# Tuning a minibinder against an S-layer homology protein

The target is an S-layer homology domain-containing protein from Bacillales, possibly just one domain of it.

Target sequence: MRAKRCKPPCTPLIRGYHDGTLRPNQPITRAELVTVLTRALKLPPADNHPLPYADRDRIPRWALPAVKAATAHGLVNGRSDNRFAPNDKATRAEAVTILYRILRTLHNGQ

The starting design is a helical minibinder of 64 residues: DDFEEGISVIRRIMKKPSISNRMLMLAIRIVGILYKLKKEGSLSEEEIRELRSNMRKLKKELNQ

Backbone model:
Amino acid sequence: MRAKRCKPPCTPLIRGYHDGTLRPNQPITRAELVTVLTRALKLPPADNHPLPYADRDRIPRWALPAVKAATAHGLVNGRSDNRFAPNDKATRAEAVTILYRILRTLHNGQ
Amino acid sequence: DDFEEGISVIRRIMKKPSISNRMLMLAIRIVGILYKLKKEGSLSEEEIRELRSNMRKLKKELNQ
């Protein structure tokens, strides 16, 4: 493709996950969860923040800005083996733990 | 204080043995609004109503 401008109502031929929104009845990946949280919180970008995770090369390009921002602001940490695990399913308990960490950081931080 | 109430409600979710998708969706929106409040110092009347409505709904889920 062609970076050409396309008149509406062009049939969209590009497929891929870029939504990032949480859906009530679908499991999501950890990369998707972090992206949704970063957007909901409007975290400042941290493009210069190096990712410490051993599996950083497996993080999808669409998630990289969100993972960097979330890591820089302390919202996510690696697992015990220093992996982000972008394609693992996010559990509801893990999601709530992240939310609690956000509120605790805001309460203690300033 | 809406922020302290938000912390309390999220802590209660963490104590549940299982967490529904509805509880999670409500929690995400509550935290998002509280995050904005902390960063910007204020919320619109509509945002305050949404925050409180979502807290009521989440508390109802937790009491089941």
């Amino acid at each position: 493709m062609r970076a050409k401008r396309c008149k509406p109502p062009c049939t969209p031929l590009i497929r891929g996950y870029h939504d990032g929104t949480l859906r009530p009845n679908q499991p999501i990946t950890r990369a998707e969860l972090v992206t949704v949280l970063t957007r909901a919180l409007k975290l400042p970008p941290a493009d210069n923040h190096p990712l410490p995770y051993a599996d950083r090369d497996r993080i999808p390009r669409w998630a990289l800005p969100a993972v960097k921002a979330a890591t820089a602001h302390g919202l996510v940490n690696g697992r015990s083996d220093n992996r982000f695990a972008p394609n693992d399913k996010a559990t509801r308990a893990e999601a709530v733990t992240i939310l609690y960490r956000i509120l605790r950081t805001l309460h203690n931080g300033q | 204080d809406d922020f302290e109430e938000g912390i309390s409600v999220i802590r209660r979710i963490m104590k549940k043995p299982s967490i529904s998708n509805r509880m999670l969706m409500l929690a995400i929106r509550i935290v998002g609004i509280l995050y904005k409040l902390k960063k910007e110092g204020s919320l619109s009347e509509e945002e305050i109503r949404e925050l409180r409505s979502n807290m009521r709904k989440l508390k109802k889920e937790l009491n089941q």

The site is a largely hydrophobic, helical surface. One stretch of the target runs from Arg92 through Val96, Leu99 and Leu103 to Leu106, with Leu37 and Leu41 alongside. The binder meets it with helix 1, helix 2 and the loop between them.

All structures and effects here come from computation, not experiment. Each trial makes two swaps in the binder and is compared with the template, the best design so far.

## Trial 1: G6M and M14F

What happens with G6M and M14F, both in helix 1?

Prediction: The pair is predicted to be tolerated, with no real change. Binder Met6 rests on target Leu103, which glycine only grazed, and Phe14 covers the target's Val96, Thr97 and Tyr100 just as methionine did. The added bulk brings no net gain, so the starting design remains the template.

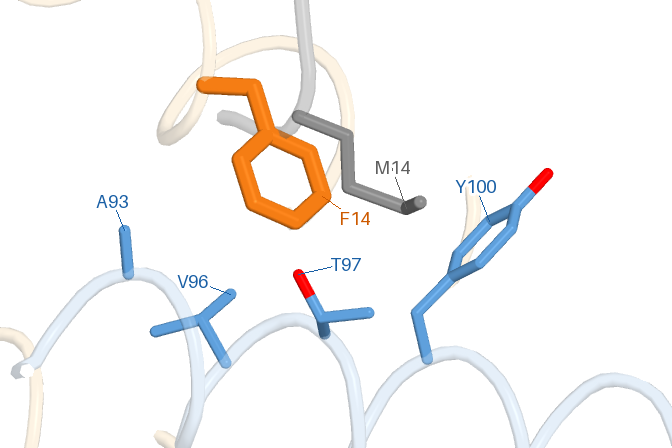
M14F beside target Val96, Thr97 and Tyr100, with the old side chain gray, the new one orange and the target's residues blue. Each close-up shows one of several predicted models, with close polar atoms joined by dashes; the text goes by what most predictions agree on, which may be fewer bonds.

## Trial 2: S20Y and N21I

How do S20Y in the loop and N21I in helix 2 fare?

Prediction: These swaps are predicted to be severely damaging and are dropped. In the template, binder Asn21 hydrogen-bonds to target Arg92, while Ser20 hardly reaches it. The variant has no reliable pose. Isoleucine's side chain cannot make that bond, and tyrosine may crowd the loop, so either could be responsible.

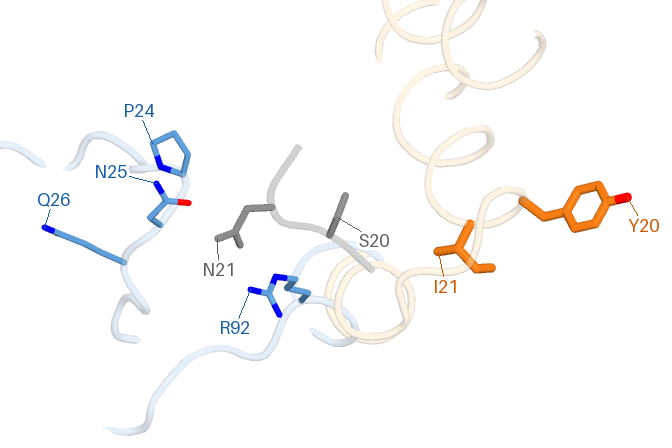
S20Y and N21I laid onto the earlier design's pose, near target Gln26 and Arg92.

## Trial 3: K16S and I19F

What follows from the loop swaps K16S and I19F?

Prediction: Together they are predicted to be highly advantageous, and both enter the template. Binder Lys16 had no stable partner, whereas Ser16 makes a backbone hydrogen bond to target Arg92. Phe19 gives up isoleucine's backbone bond to that arginine but lies against its side of the site, touching target Arg92, Val96 and now Ala95 instead of Ala93.

The pose also shifts, bringing binder Met14 onto target Leu99 and Leu103. A flat ring may suit this patch, though neither swap can claim the gain alone.

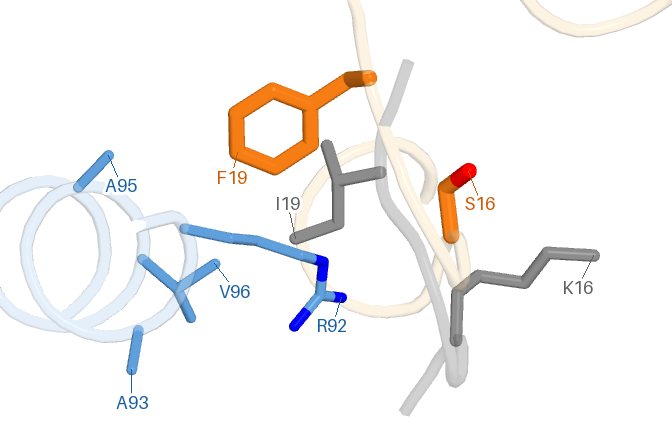
I19F and K16S with target Arg92, Ala93, Ala95 and Val96.

## Trial 4: S16G and I28L

What do S16G in the loop and I28L in helix 2 do?

Prediction: The result is predicted to be damaging, so the template stays. Binder Gly16 keeps the backbone bond to target Arg92. Ile28 touched the target's Val36 and Leu37, but Leu28 reaches only Val36. Isoleucine's branching may fit better here, or glycine may loosen the loop.

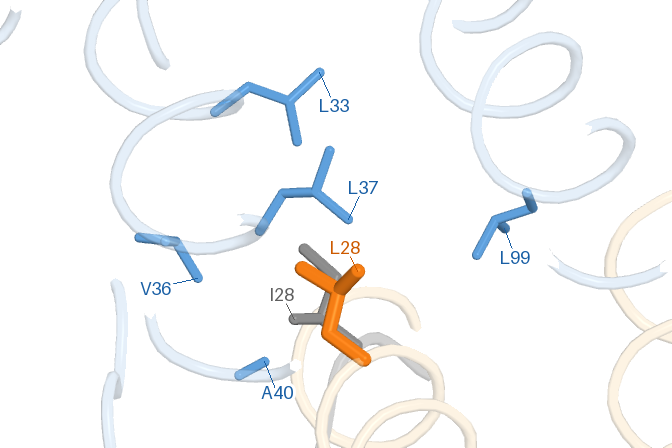
I28L among target Leu33, Val36 and Leu37.

## Trial 5: P17T and Y35F

How does the design respond to P17T in the loop and Y35F in helix 2?

Prediction: Both are predicted to be tolerated, but without a gain they are not kept. Binder Thr17 preserves proline's backbone bond to target Arg92. Phe35 still meets the target's Leu41 and Leu106, trading Leu43 for Thr105, which suggests that tyrosine's hydroxyl is dispensable.

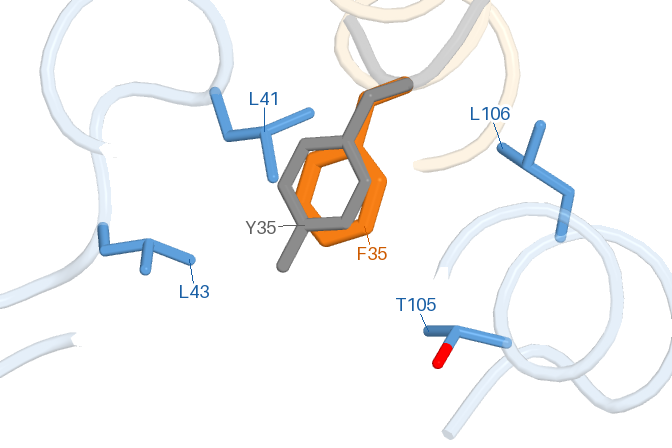
Y35F with target Leu41, Leu43, Thr105 and Leu106.

## Trial 6: L24V and L34F

What comes of L24V and L34F, both in helix 2?

Prediction: This combination is predicted to be very damaging and is discarded. In the template, binder Leu24 brushes the target's Leu33, Ala95 and Leu99, and Leu34 sits against target Leu106. No dependable pose emerges for the variant. Both side chains stay hydrophobic, so size or shape may be the problem.

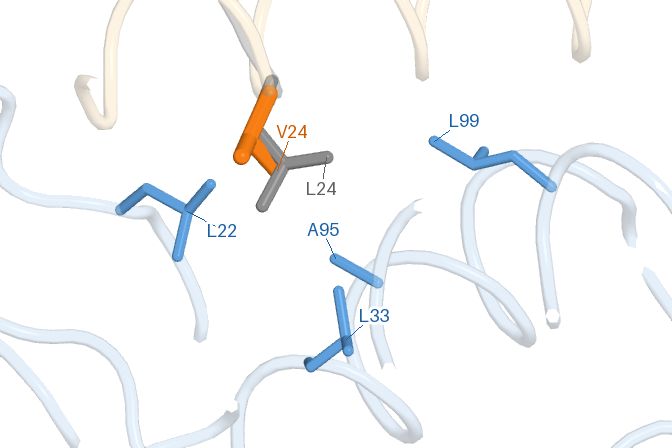
L24V near target Leu33, Ala95 and Leu99.

## Trial 7: K15R and K38L

Where do K15R in helix 1 and K38L in helix 2 lead?

Prediction: The change is predicted to be strongly damaging, leaving the template in place. Binder residue 15 only skims target Arg92 either way. Lys38 hydrogen-bonded to the backbone of target Leu106. Leu38 touches the target's Leu106, Gly109 and Gln110 but cannot supply that bond, which may matter more at a helix end than extra packing does.

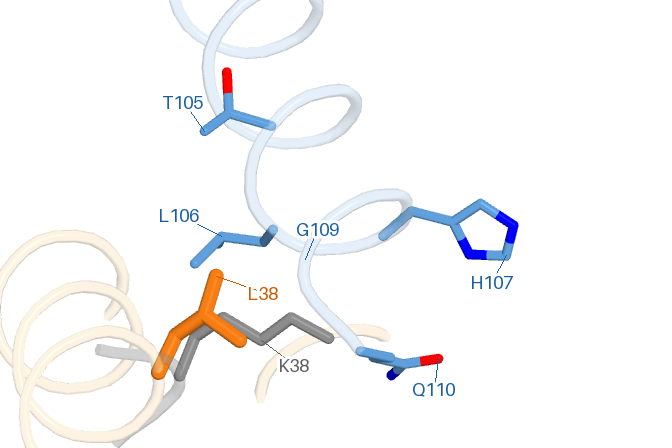
K38L beside target Leu106, Gly109 and Gln110.

## Trial 8: S16G and F19L

What is the effect of S16G and F19L in the loop?

Prediction: The pair is predicted to be damaging and is set aside. Binder Gly16 again bonds to target Arg92, but Leu19 loses the ring's contacts with target Ala95 and Val96, and Pro17 loses its bond to the arginine. Leucine seems to cover too little of this patch, although S16G, shared with trial 4, may contribute.

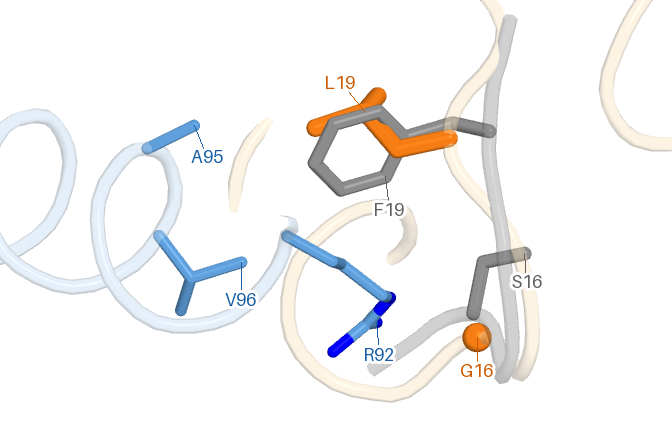
F19L and S16G with target Arg92, Ala95 and Val96.

## Trial 9: I7K and V31L

How do I7K in helix 1 and V31L in helix 2 play out?

Prediction: These swaps are predicted to be advantageous, and the variant becomes the template. Binder Lys7 lies along the target's Leu103 and Leu106, where isoleucine met Leu106 and His107, and Arg11 now reaches target Leu103 too. Lysine's carbon stem can pack while its charge stays in water. Leu31 keeps valine's partners, target Leu99 and Ile102, perhaps filling the space more fully. The credit cannot be divided.

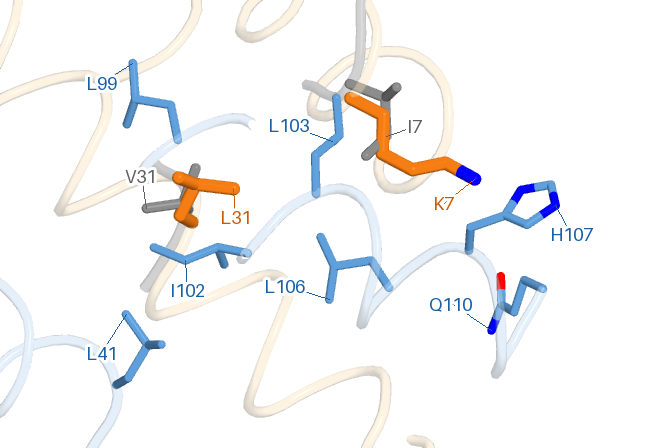
V31L and I7K with target Leu99, Ile102, Leu103 and Leu106.

## Trial 10: K15A and I48R

What happens with K15A in helix 1 and I48R in helix 3?

Prediction: The design is essentially unmoved, with both swaps predicted to be tolerated and neither kept. Binder residue 15 stays on the fringe of target Arg92, and residue 48 has no lasting contact before or after. Binder Arg11 slips off target Leu103 at no apparent cost.

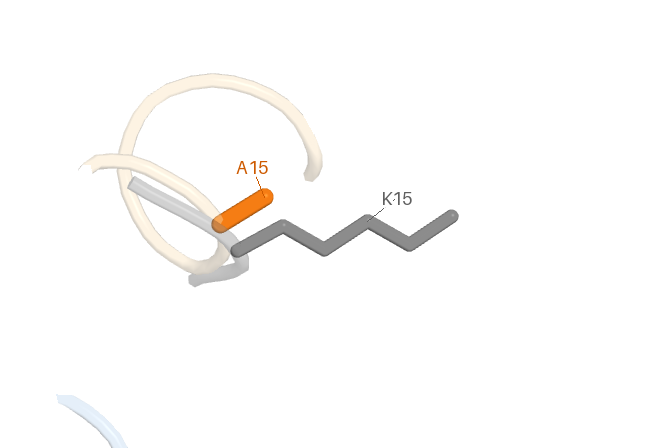
K15A, with no target residue close enough to be drawn.

## Trial 11: K7M and K15A

What about K7M and K15A, both in helix 1?

Prediction: This pair is predicted to be tolerated, making no real difference, so the template stands. Binder Met7 meets the target's Leu103 and Leu106 as lysine did, and Ala15 remains peripheral. Position 7 apparently does not need a positive charge.

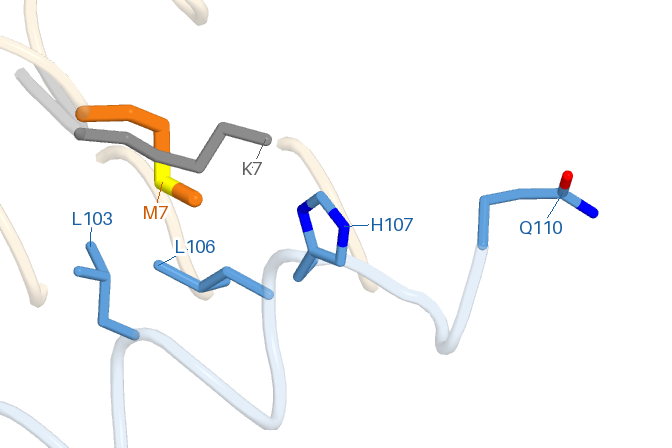
K7M beside target Leu103 and Leu106.

## Trial 12: M25E and G32A

How do M25E and G32A in helix 2 fare?

Prediction: They are predicted to be damaging and go no further. Binder Met25 lay against target Val36, whereas Glu25 touches target Thr21 instead. Ala32 firms up glycine's faint contact with the target's Ala40 and Leu41. A carboxylate probably suits the valine poorly, though the added methyl group could also crowd the interface.

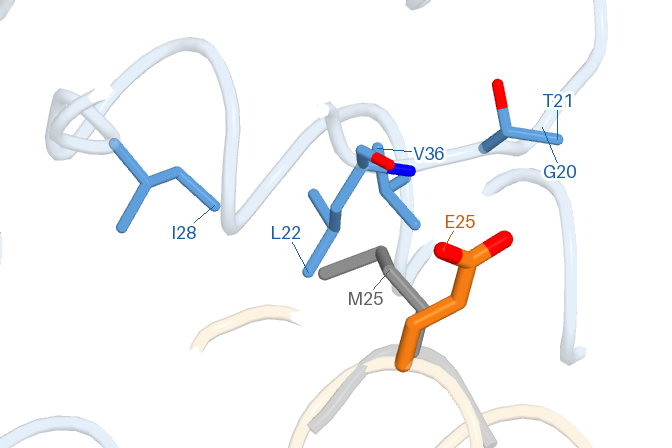
M25E near target Thr21 and Val36.

## Trial 13: L24G and L34A

What do L24G and L34A do in helix 2?

Prediction: The outcome is predicted to be severely damaging, and both leucines stay. In the template, binder Leu24 covers the target's Ala95 and Leu99, and Leu34 covers target Leu106. The variant cannot be placed with confidence. Trimming both removes hydrophobic surface, and glycine may also weaken the helix.

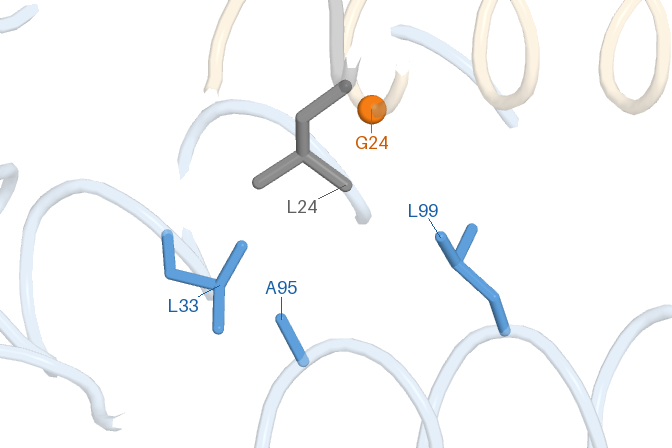
L24G near target Leu33, Ala95 and Leu99.

## Trial 14: I10L and L34F

What follows from I10L in helix 1 and L34F in helix 2?

Prediction: This variant is dropped, as its swaps are predicted to be highly damaging. Binder Leu10 still touches target Leu103, and Phe34 still touches target Leu106. Nearby, however, binder Lys7 and Arg11 each lose a contact, and Met14 loses its backbone bond to target Arg92. The larger ring, also present in trial 6, may unsettle the helices, but it is never tested alone.

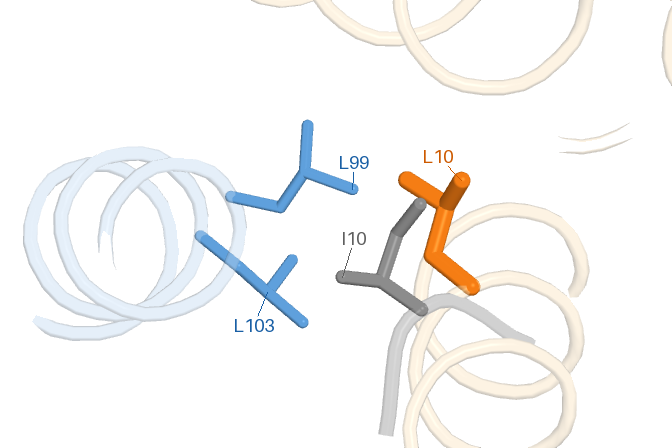
I10L with target Leu99 and Leu103.

## Trial 15: L31A and Y35E

How does the design respond to L31A and Y35E in helix 2?

Prediction: The swaps are predicted to be very damaging and are not adopted. Binder Ala31 loses target Leu99 and hardly reaches Ile102. Glu35 keeps target Leu106 but gives up Leu41 and Leu43. Farther away, binder Phe19 leaves target Val96. A tiny side chain and a charged one are probably poor cover for so hydrophobic a surface.

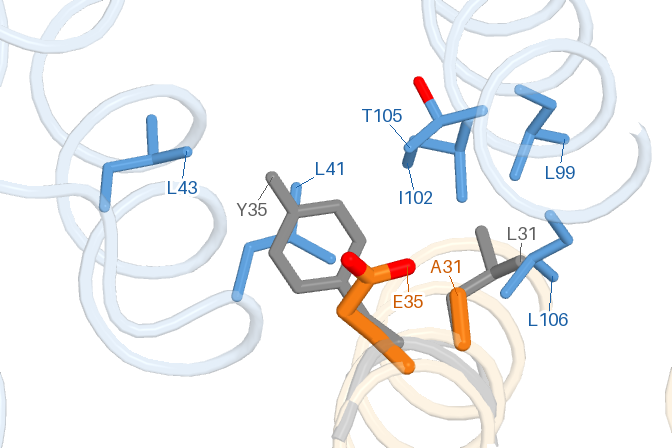
Y35E and L31A with target Leu41, Leu43, Leu99, Ile102 and Leu106.

## Trial 16: F3L and P17Q

What comes of F3L in helix 1 and P17Q in the loop?

Prediction: The pair is predicted to be damaging, so the template is unchanged. Binder Leu3 loses phenylalanine's light touch on target Leu106, and Gln17 loses proline's backbone bond to target Arg92. Binder Lys38 also leaves target Gly109. Any of these losses could contribute.

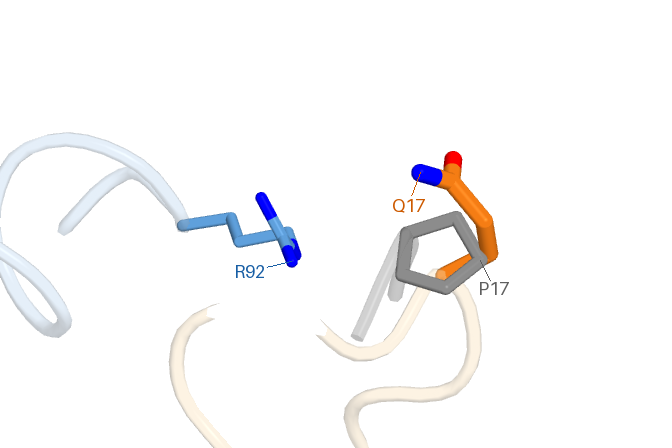
P17Q beside target Arg92.

## Trial 17: I10V and S16R

Where do I10V in helix 1 and S16R in the loop lead?

Prediction: Little changes, and the swaps are predicted to be tolerated, though they are not carried forward. Binder Val10 holds on to target Leu103, and Arg16 keeps the bond to target Arg92. Because that is a backbone bond, very different side chains can plausibly support it.

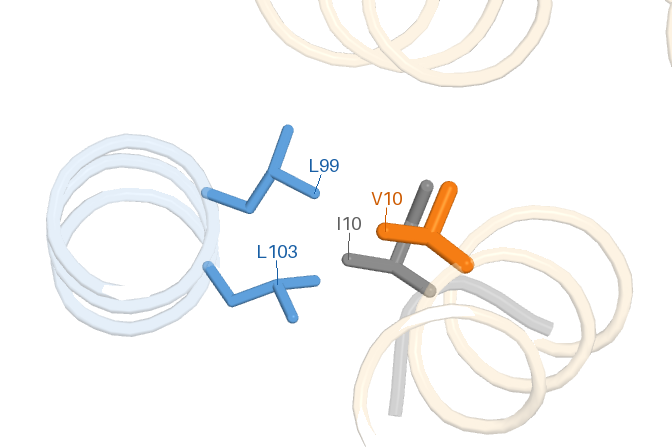
I10V with target Leu99 and Leu103.

## Trial 18: R11L and M14L

What is the effect of R11L and M14L in helix 1?

Prediction: Both are predicted to be tolerated, for a level result that leaves the template as it is. Binder Leu11 takes over arginine's contact with target Leu103. Leu14 matches methionine, bonding through the backbone to target Arg92 and covering Val96, Leu99 and Tyr100. Hydrophobic bulk seems sufficient at position 14.

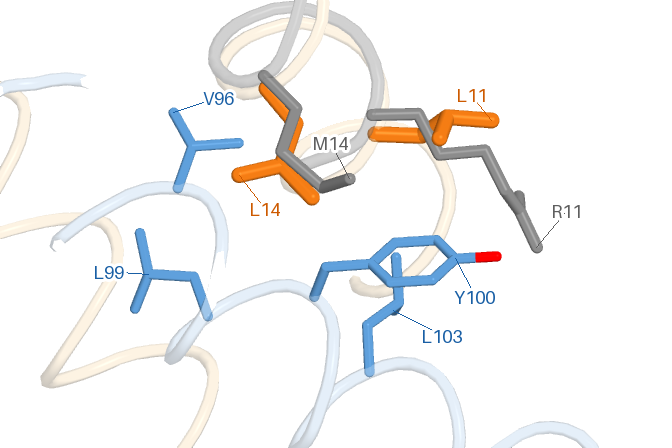
M14L and R11L with target Val96, Leu99, Tyr100 and Leu103.

## Trial 19: F3H and P17D

How do F3H in helix 1 and P17D in the loop play out?

Prediction: This change is predicted to be damaging and is left out. Binder Asp17 retains the backbone bond to target Arg92, but His3 has no stable contact, and Lys38 again leaves target Gly109. Both variants that replace Phe3 decline, hinting that it matters, though its faint contact hardly explains why.

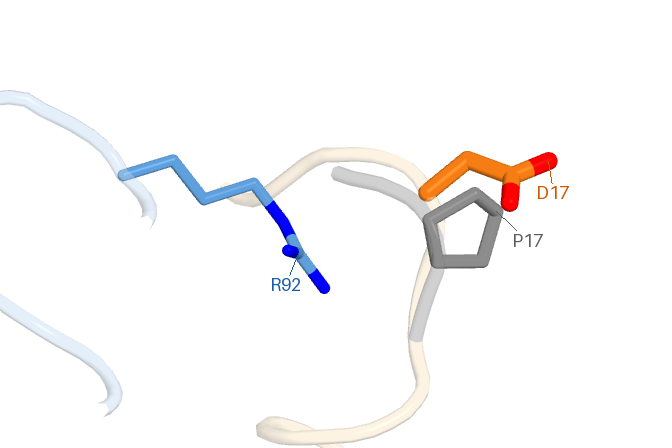
P17D beside target Arg92.

## The final design

The best design comes from trial 9 and carries I7K, K16S, I19F and V31L. It is predicted to be a large improvement on the start, with a confidently modelled interface.

Final sequence: DDFEEGKSVIRRIMKSPSFSNRMLMLAIRILGILYKLKKEGSLSEEEIRELRSNMRKLKKELNQ

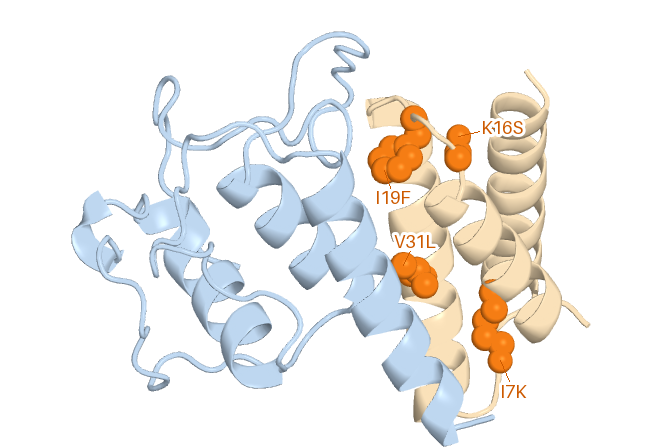
The whole final complex, with the target pale blue, the binder pale orange and the side chains that differ from the start as orange spheres.

## What this target wants from a binder

The predictions favor broad hydrophobic cover from helix 2: binder Leu24 and Leu31 over target Leu99, Met25 and Ile28 over target Val36, Leu34 on target Leu106, and an aromatic ring, tyrosine or phenylalanine, at 35. They also favor Lys38, which can hydrogen-bond to the end of the target's helix.

Around target Arg92, they favor a loop that offers backbone hydrogen bonds, with Phe19 across the target's Ala95 and Val96 and polar Asn21 close by. Helix 1 is more forgiving, accepting lysine or methionine at 7, isoleucine or valine at 10, arginine or leucine at 11, and methionine or leucine at 14.

They disfavor resizing binder Leu24 and Leu34, shrinking Phe19 or Leu31, putting glutamate at 25 or 35 or glycine at 16, and replacing Phe3, Asn21 or Lys38. Since every swap came with a partner, each of these position-by-position lessons remains an inference.